Q: What is the starting design, and how does it sit on its target?
The target, an antistasin-like domain-containing protein from a mollusc: MASLALPGSRRGSCLLLCGARVNRTCLEGYECKSNGCGSECYMSANYNQPDNCPPFACDLHCPLGYYRDELKCDQCKCDYSILG
The starting design, a 94-residue minibinder: SGKKVLEDLIKDMPQDMQNLMYELYDYIKNAPPDISDKELEKEQDKMFDEFKKKIKNSKEYKEAKKKGLAKEALKRMRQDLKDMADIFRYLRNQ

Modelled complex:
């Protein structure tokens, strides 16, 4: 019946953040992927910032992706806008 | 509503974890709108410490510990709590 969220195989979030089950599509440049117990938005391997953006590096965990400024450059700040 | 978003986000979680998320939702809903990151983190730590006490006697926790997975699972669950707190604050401040 009730059980713990201690799966044998999961490495990601158990929050159901995106996908058809919740009718939520990730931001441009991100893909919704299951991680065994939930789903979150992962940056696509083929996505690139515009050439005029500084190199991006961020230690912050942003399960729906990073905020992009008006020049489409990634910022170290989480974007939650697909939630409403 | 924020409660419907909550229900969707956690519906695959075990009931104990769902209960924790609802406790967090109620806390943030009733907190001052300008609650600091530090105060919110402190409350999350307090809630999570109590949650850990409840689960450490469970069969699932003991099996995870025997497989060497318990530490990573706890770390992930704590991250889920933080992510949810950030989401609730975002939704409240809309």
């Amino acid at each position: 019946m009730a059980s713990l969220a201690l799966p044998g195989s999961r490495r990601g979030s158990c929050l159901l953040l995106c996908g058809a089950r919740v009718n939520r599509t990730c931001l441009e440049g991100y893909e919704c992927k299951s991680n065994g117990c939930g789903s979150e938005c992962y940056m696509s391997a083929n996505y690139n910032q515009p050439d005029n953006c500084p190199p991006f590096a961020c230690d912050l965990h942003c399960p729906l992706g990073y905020y992009r400024d008006e020049l489409k450059c990634d910022q170290c700040k989480c974007d939650y806008s697909i939630l409403g | 509503s924020g409660k419907k978003v909550l229900e969707d986000l956690i519906k695959d979680m075990p009931q104990d974890m769902q209960n924790l998320m609802y406790e967090l939702y109620d806390y943030i809903k009733n907190a001052p709108p300008d609650i600091s990151d530090k105060e919110l983190e402190k409350e999350q730590d307090k809630m999570f410490d109590e949650f850990k006490k409840k689960i450490k006697n469970s069969k699932e926790y003991k099996e995870a510990k025997k497989k060497g997975l318990a530490k990573e699972a706890l770390k992930r669950m704590r991250q889920d709590l933080k992510d949810m707190a950030d989401i609730f604050r975002y939704l409240r401040n809309q």

A: Every structure and binding outcome here comes from computation rather than experiment. The binder grips mostly target loops. Its L9, in helix 1, makes a backbone hydrogen bond with target L16, and in the following loop D12 forms a salt bridge with target R21. Along binder helix 5, D80 hydrogen-bonds to target S13 and C14, D83 to target H61, and I87 and Y90 rest against target Y80. This design is the first incumbent, the one each candidate modifies and must beat.

Q: Is binding diminished by I to V at position 35 with Q to E at position 44?

A: No, predicted binding is about the same, and the incumbent stays. Neither binder position holds a lasting target contact before or after, which probably explains the tolerance.

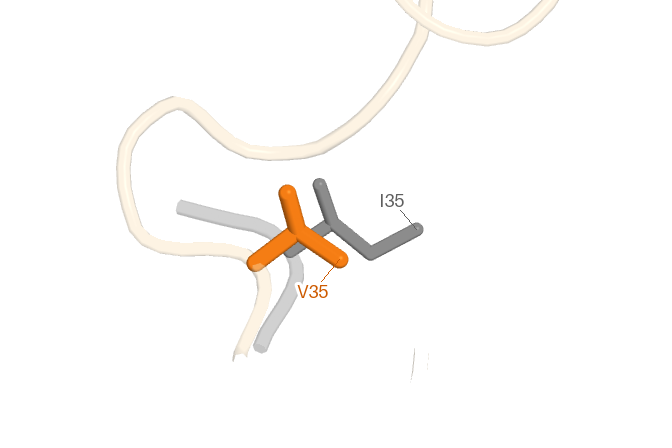
I to V at position 35, with no target residue close enough to draw; close-ups show old side chains gray, new ones orange and target residues blue. Here and below, any dashes link polar atoms that lie close in one sampled model; the description keeps to bonds found in a majority of the models.

Q: Does the candidate with M to F at position 77, I to F at 87 and L to V at 91 lose affinity?

A: Yes, predicted affinity falls sharply. In helix 5, F77 loses methionine's contact with target L6, though F87 still meets target Y80 and L83. Binder L9 also loses its backbone bond to target L16, so the rigid rings may disturb the overall seating.

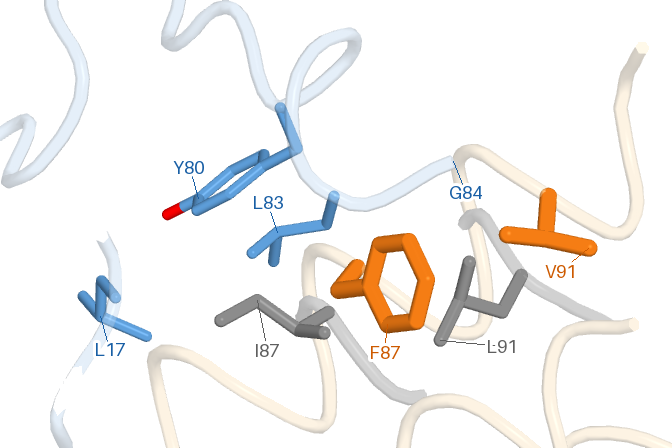
I to F at 87 and L to V at 91, with target L17, Y80 and L83.

Q: Any binding benefit from P to F at position 14, A to I at 73 and Y to K at 90?

A: None; they are a large predicted liability. No reliable binding arrangement emerges, so new contacts cannot be read. The mutations remove a loop proline that lay against target S3 and L4, and the ring that met target Y80.

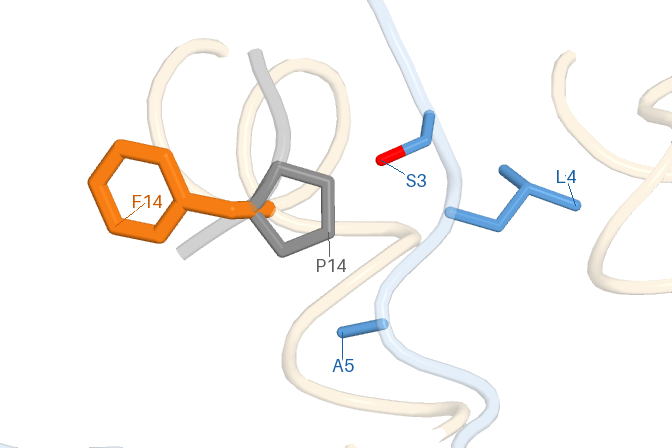
P to F at 14, overlaid on the earlier pose, with target S3, L4 and A5.

Q: Is binding diminished by P to M at position 14 with Q to E at 94?

A: Yes, greatly, in the prediction. M14 only grazes target A2 and L4, and E94 loses glutamine's hydrogen bond to the target G84 backbone. The binder's L9 bond to target L16 goes too, perhaps because proline's rigidity helps shape the nearby loop.

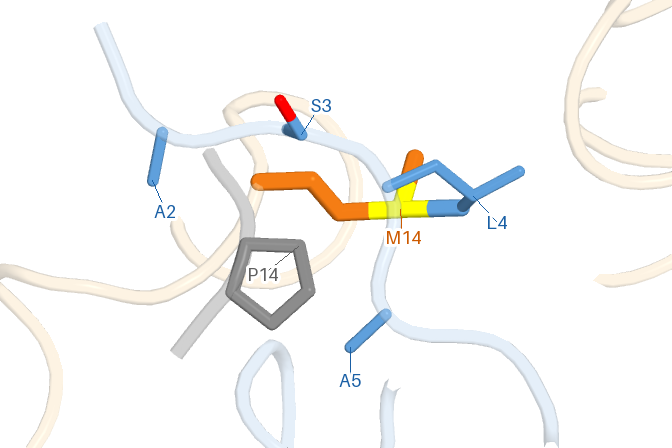
P to M at 14, with target A2, S3, L4 and A5.

Q: Is affinity lost with D to H at position 83 and Y to I at 90?

A: Yes, much of the predicted affinity is lost, and the complex cannot be placed with confidence. Binder D83 hydrogen-bonded to target H61, and Y90 to the target G84 backbone. Isoleucine has no hydroxyl for that job, but either mutation could be responsible.

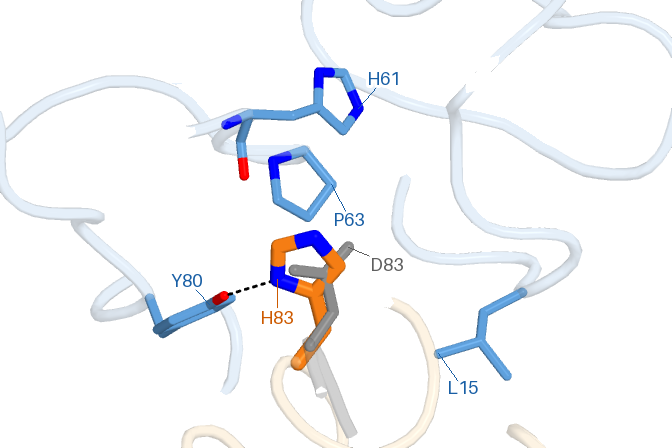
D to H at 83, with target L15, H61, P63 and Y80.

Q: Any benefit from M to F at position 13, P to A at 14 and I to S at 87?

A: None. Predicted binding is far weaker, with no dependable pose. Binder M13 lay against target C14 and L15, and I87 against target Y80 and L83. Small, polar serine plausibly covers that greasy patch poorly, though the loop changes too.

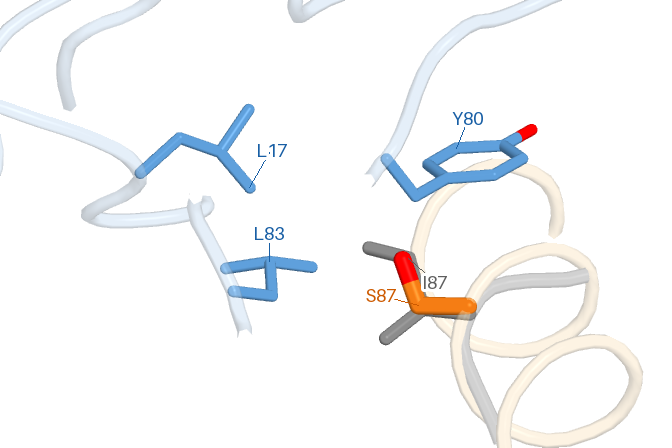
I to S at 87, overlaid on the earlier pose, with target L17, Y80 and L83.

Q: Is binding diminished by D to S at position 8 with D to Y at 12?

A: No, it is predicted to be roughly undiminished, and the starting design remains the incumbent. S8, like the aspartate, only brushes the target. Y12 trades the salt bridge with target R21 for packing against L16 and R21, apparently a fair exchange.

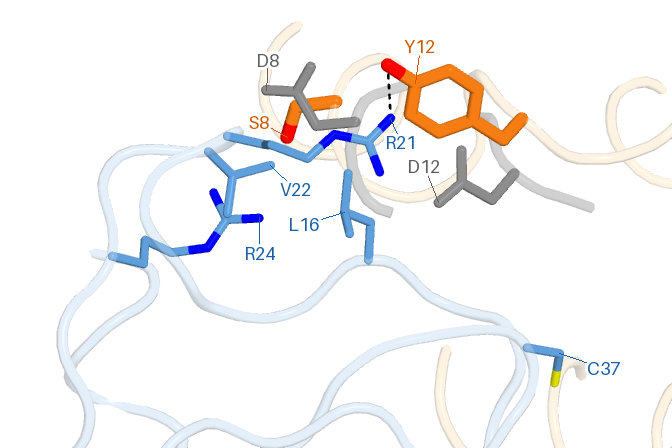
D to Y at 12 and D to S at 8, with target L16, R21, V22 and R24.

Q: Does the candidate with D to E at position 8, L to Q at 69 and D to S at 80 lose affinity?

A: No, it gains predicted affinity and becomes the incumbent, carrying all three mutations forward. The longer E8 reaches target R24 for a salt bridge, while Q69 gives up leucine's contact with target G8. S80 keeps the hydrogen bond to the target C14 backbone, and binder R76 gains hydrogen bonds to target G12 and N35. Removing a nearby negative charge may free that arginine, but no mutation earns the credit alone.

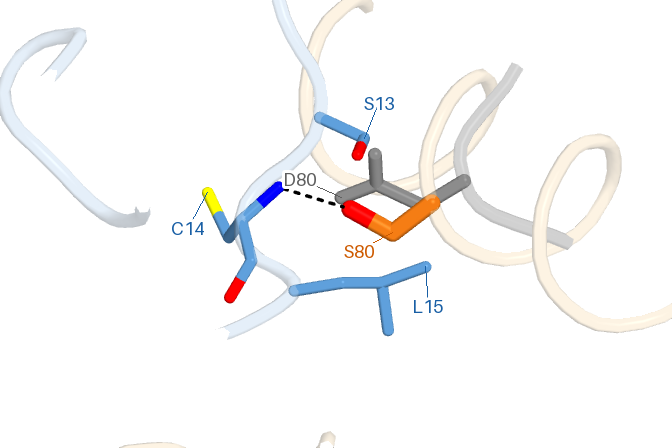
D to S at 80, with target S13, C14 and L15.

Q: Any benefit from Q to S at position 79, D to Y at 83 and Y to W at 90?

A: None; the predicted cost is large. Y83 touches more of the target, hydrogen-bonding to E40 and H61, but short S79 loses target H61, and binder L9 loses target L16 and L17. Extra bulk on helix 5 may pry helix 1 away.

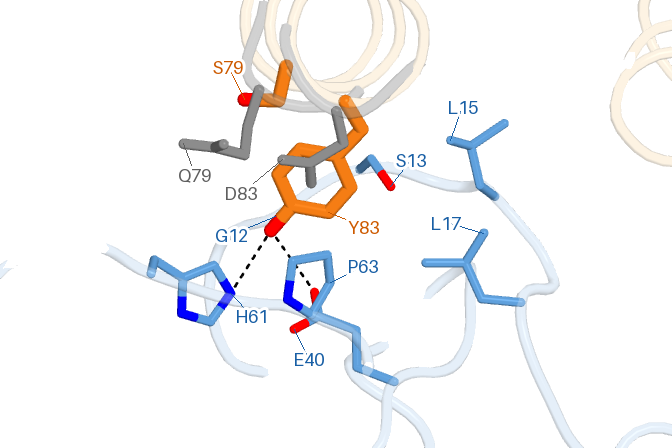
D to Y at 83 and Q to S at 79, with target S13, E40 and H61.

Q: Is binding diminished by Q to W at position 79 with Y to L at 90?

A: Yes, modelled binding is much diminished. W79 lies along target R11, G12 and S13, and both it and binder D83 lose their hydrogen bonds to target H61. L90 still reaches target Y80. The added ring seems a poor substitute for those polar links.

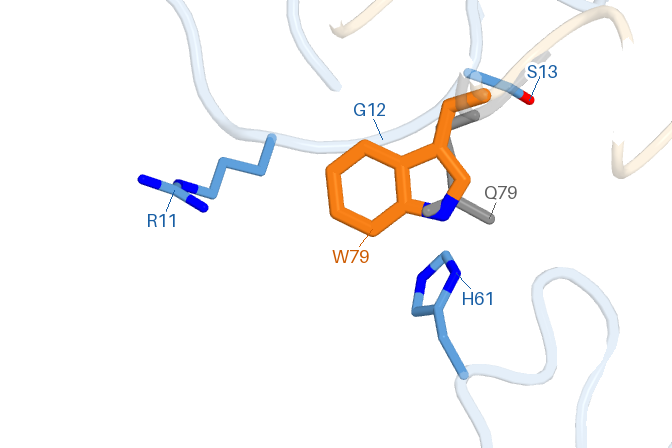
Q to W at 79, with target R11, G12, S13 and H61.

Q: Is affinity lost with L to E at position 9, D to G at 12 and S to G at 80?

A: Yes, predicted affinity drops, and the pose shifts. E9 takes over target R24 from binder E8, while giving up leucine's contact with target L17. The glycines, lacking side chains, forfeit the salt bridge to target R21 and the hydrogen bond to target C14.

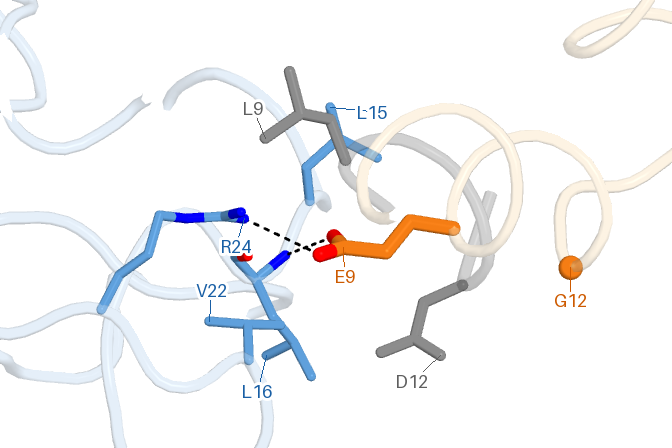
L to E at 9 and D to G at 12, the old binder overlaid on the new pose, with target L16 and R24.

Q: Any benefit from D to E at position 12 with S to D at 80?

A: None. They are a predicted liability. E12 keeps the salt bridge to target R21, and D80 bonds to target S13 and C14, yet binder R76 loses its hydrogen bonds to target N35. That supports, without proving, the idea that serine at 80 helps position the arginine.

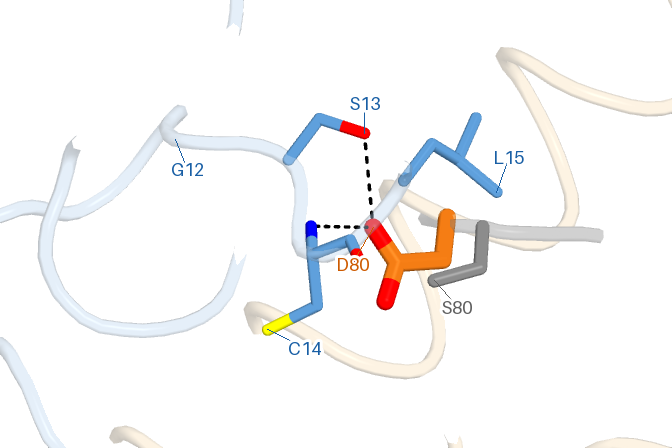
S to D at 80, with target G12, S13, C14 and L15.

Q: Is binding diminished by R to Y at position 76, S to Y at 80 and D to W at 86?

A: Yes, severely in the prediction, which finds no trustworthy pose. Binder R76 and S80 hydrogen-bonded to target G12, N35 and C14, while D86 touched target Y80. The large rings probably crowd a surface that suits slimmer polar groups.

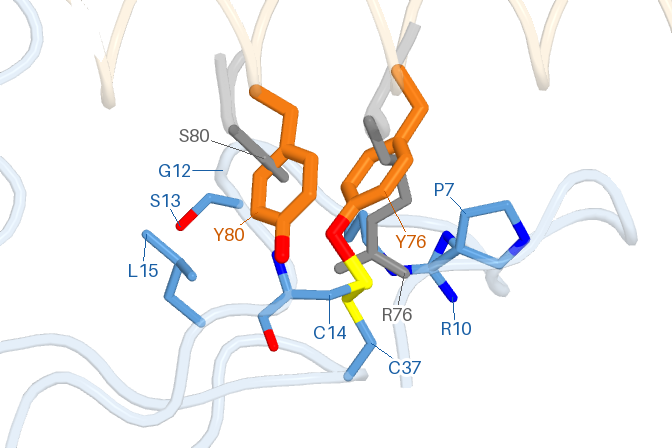
R to Y at 76 and S to Y at 80, with target G12, S13, C14 and C37.

Q: Does the candidate with L to F at position 9, I to A at 87 and Q to V at 94 lose affinity?

A: Yes, computed affinity is lower. F9 keeps the backbone bond to target L16 and extends to target L15 and L83. However, little A87 scarcely reaches target Y80 and L83, and V94 cannot replace glutamine's hydrogen bond to target G84.

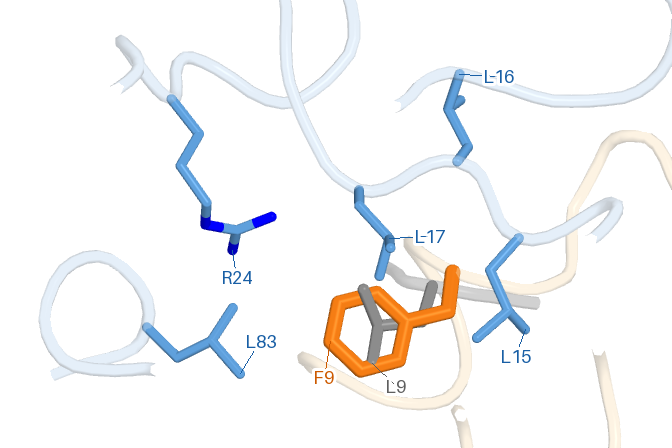
L to F at 9, with target L15, L16, L17 and L83.

Q: Any benefit from D to V at position 83, D to W at 86 and Y to I at 90?

A: None; predicted binding is far worse. W86 and I90 still meet target Y80, but nonpolar V83 drops the hydrogen bonds to target S13 and H61, and binder Q79 loses H61 too. Hydrophobic contact apparently cannot replace this polar network.

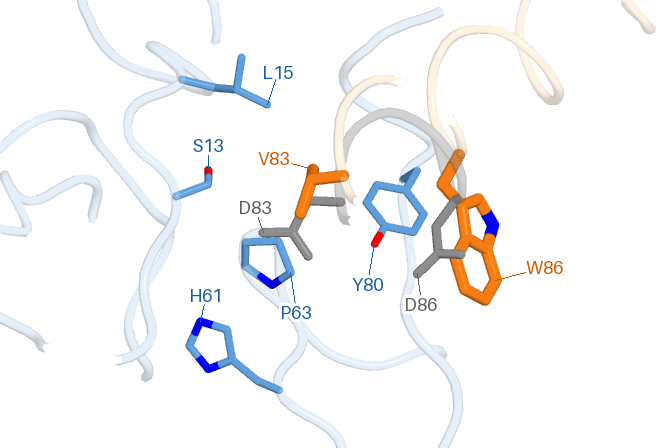
D to V at 83 and D to W at 86, with target S13, H61 and Y80.

Q: Is binding diminished by L to F at position 9, K to V at 11 and Q to N at 94?

A: No, predicted binding is about level, so the incumbent stays. V11 sheds lysine's backbone bond to target R21 but also the repulsion between their charges, and N94 only skims target G84. F9 again reaches target L83. Since I87 is intact here, shrinking it is a likely cause of the earlier F9 candidate's decline.

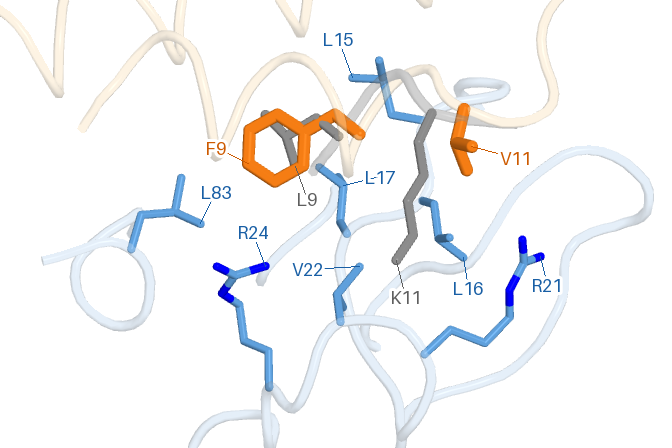
L to F at 9 and K to V at 11, with target L16, L17, R21 and L83.

Q: Is affinity lost with E to R at position 72 and I to R at 87?

A: Yes, the predicted loss is large, and no convincing pose remains. Binder E72 sat at the fringe of target R10 and R11, where arginine could be repelled. R87 would push a charge into the hydrophobic patch at target Y80 and L83.

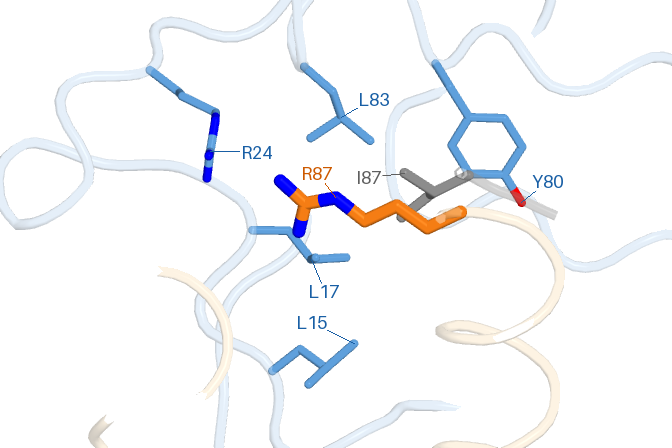
I to R at 87, with target L17, R24, Y80 and L83.

Q: Any benefit from M to E at position 17 with A to R at 73?

A: Yes, a predicted benefit, making this the incumbent. In helix 5, R73 reaches target C14, which alanine did not. Binder R76 adds contacts with target R11 and C14, and S80 with target L15, although M13 leaves L15. E17, in helix 2, has no lasting target contact, so R73 is the likelier contributor, but it is not tested alone.

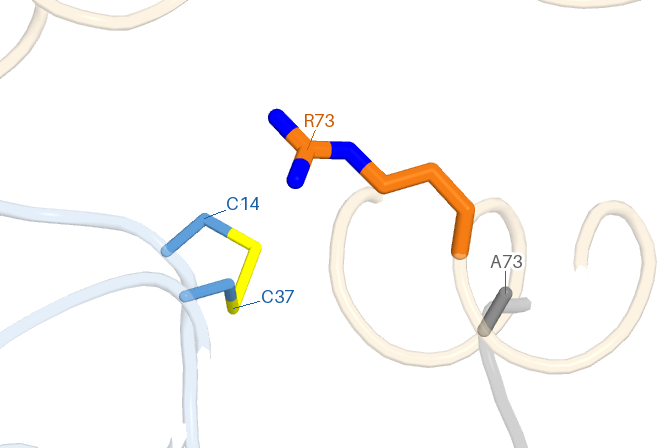
A to R at 73, with target C14 and C37.

Q: Which design is best overall?

A: That last candidate, which carries E8, E17, Q69, R73 and S80. Its interface is modelled confidently, and its predicted binding is far better than the starting design's.
Its sequence: SGKKVLEELIKDMPQDEQNLMYELYDYIKNAPPDISDKELEKEQDKMFDEFKKKIKNSKEYKEAKKKGQAKERLKRMRQSLKDMADIFRYLRNQ

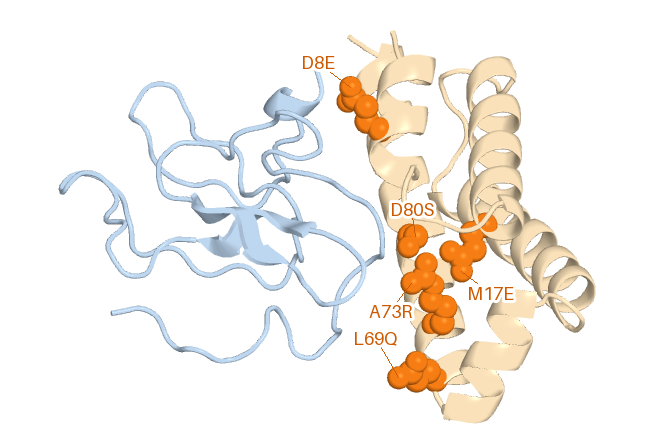
The final complex, target pale blue and binder pale orange, with side chains that differ from the start as orange spheres.

Q: What does this target want from a binder?

A: The predictions favor two binder segments holding on together. In the first, hydrophobic L or F at position 9 meets target L17 while its backbone bonds to target L16. Acidic E8 and D12 face target R24 and R21, though tyrosine at 12 appears tolerable.

Along helix 5, they favor E72 opposite target R11, long R73 against target C14, and R76 bonding to target N35. Next come small, polar S80 at the target C14 backbone and polar Q79 and D83 by target S13. The helix finishes with I87 and aromatic Y90 against target Y80.

They disfavor replacing P14 or Y90, putting bulky rings at binder positions 76, 79, 80 or 83, and making position 87 small, charged or aromatic. Because these mutations always come in combinations, each individual preference remains an inference.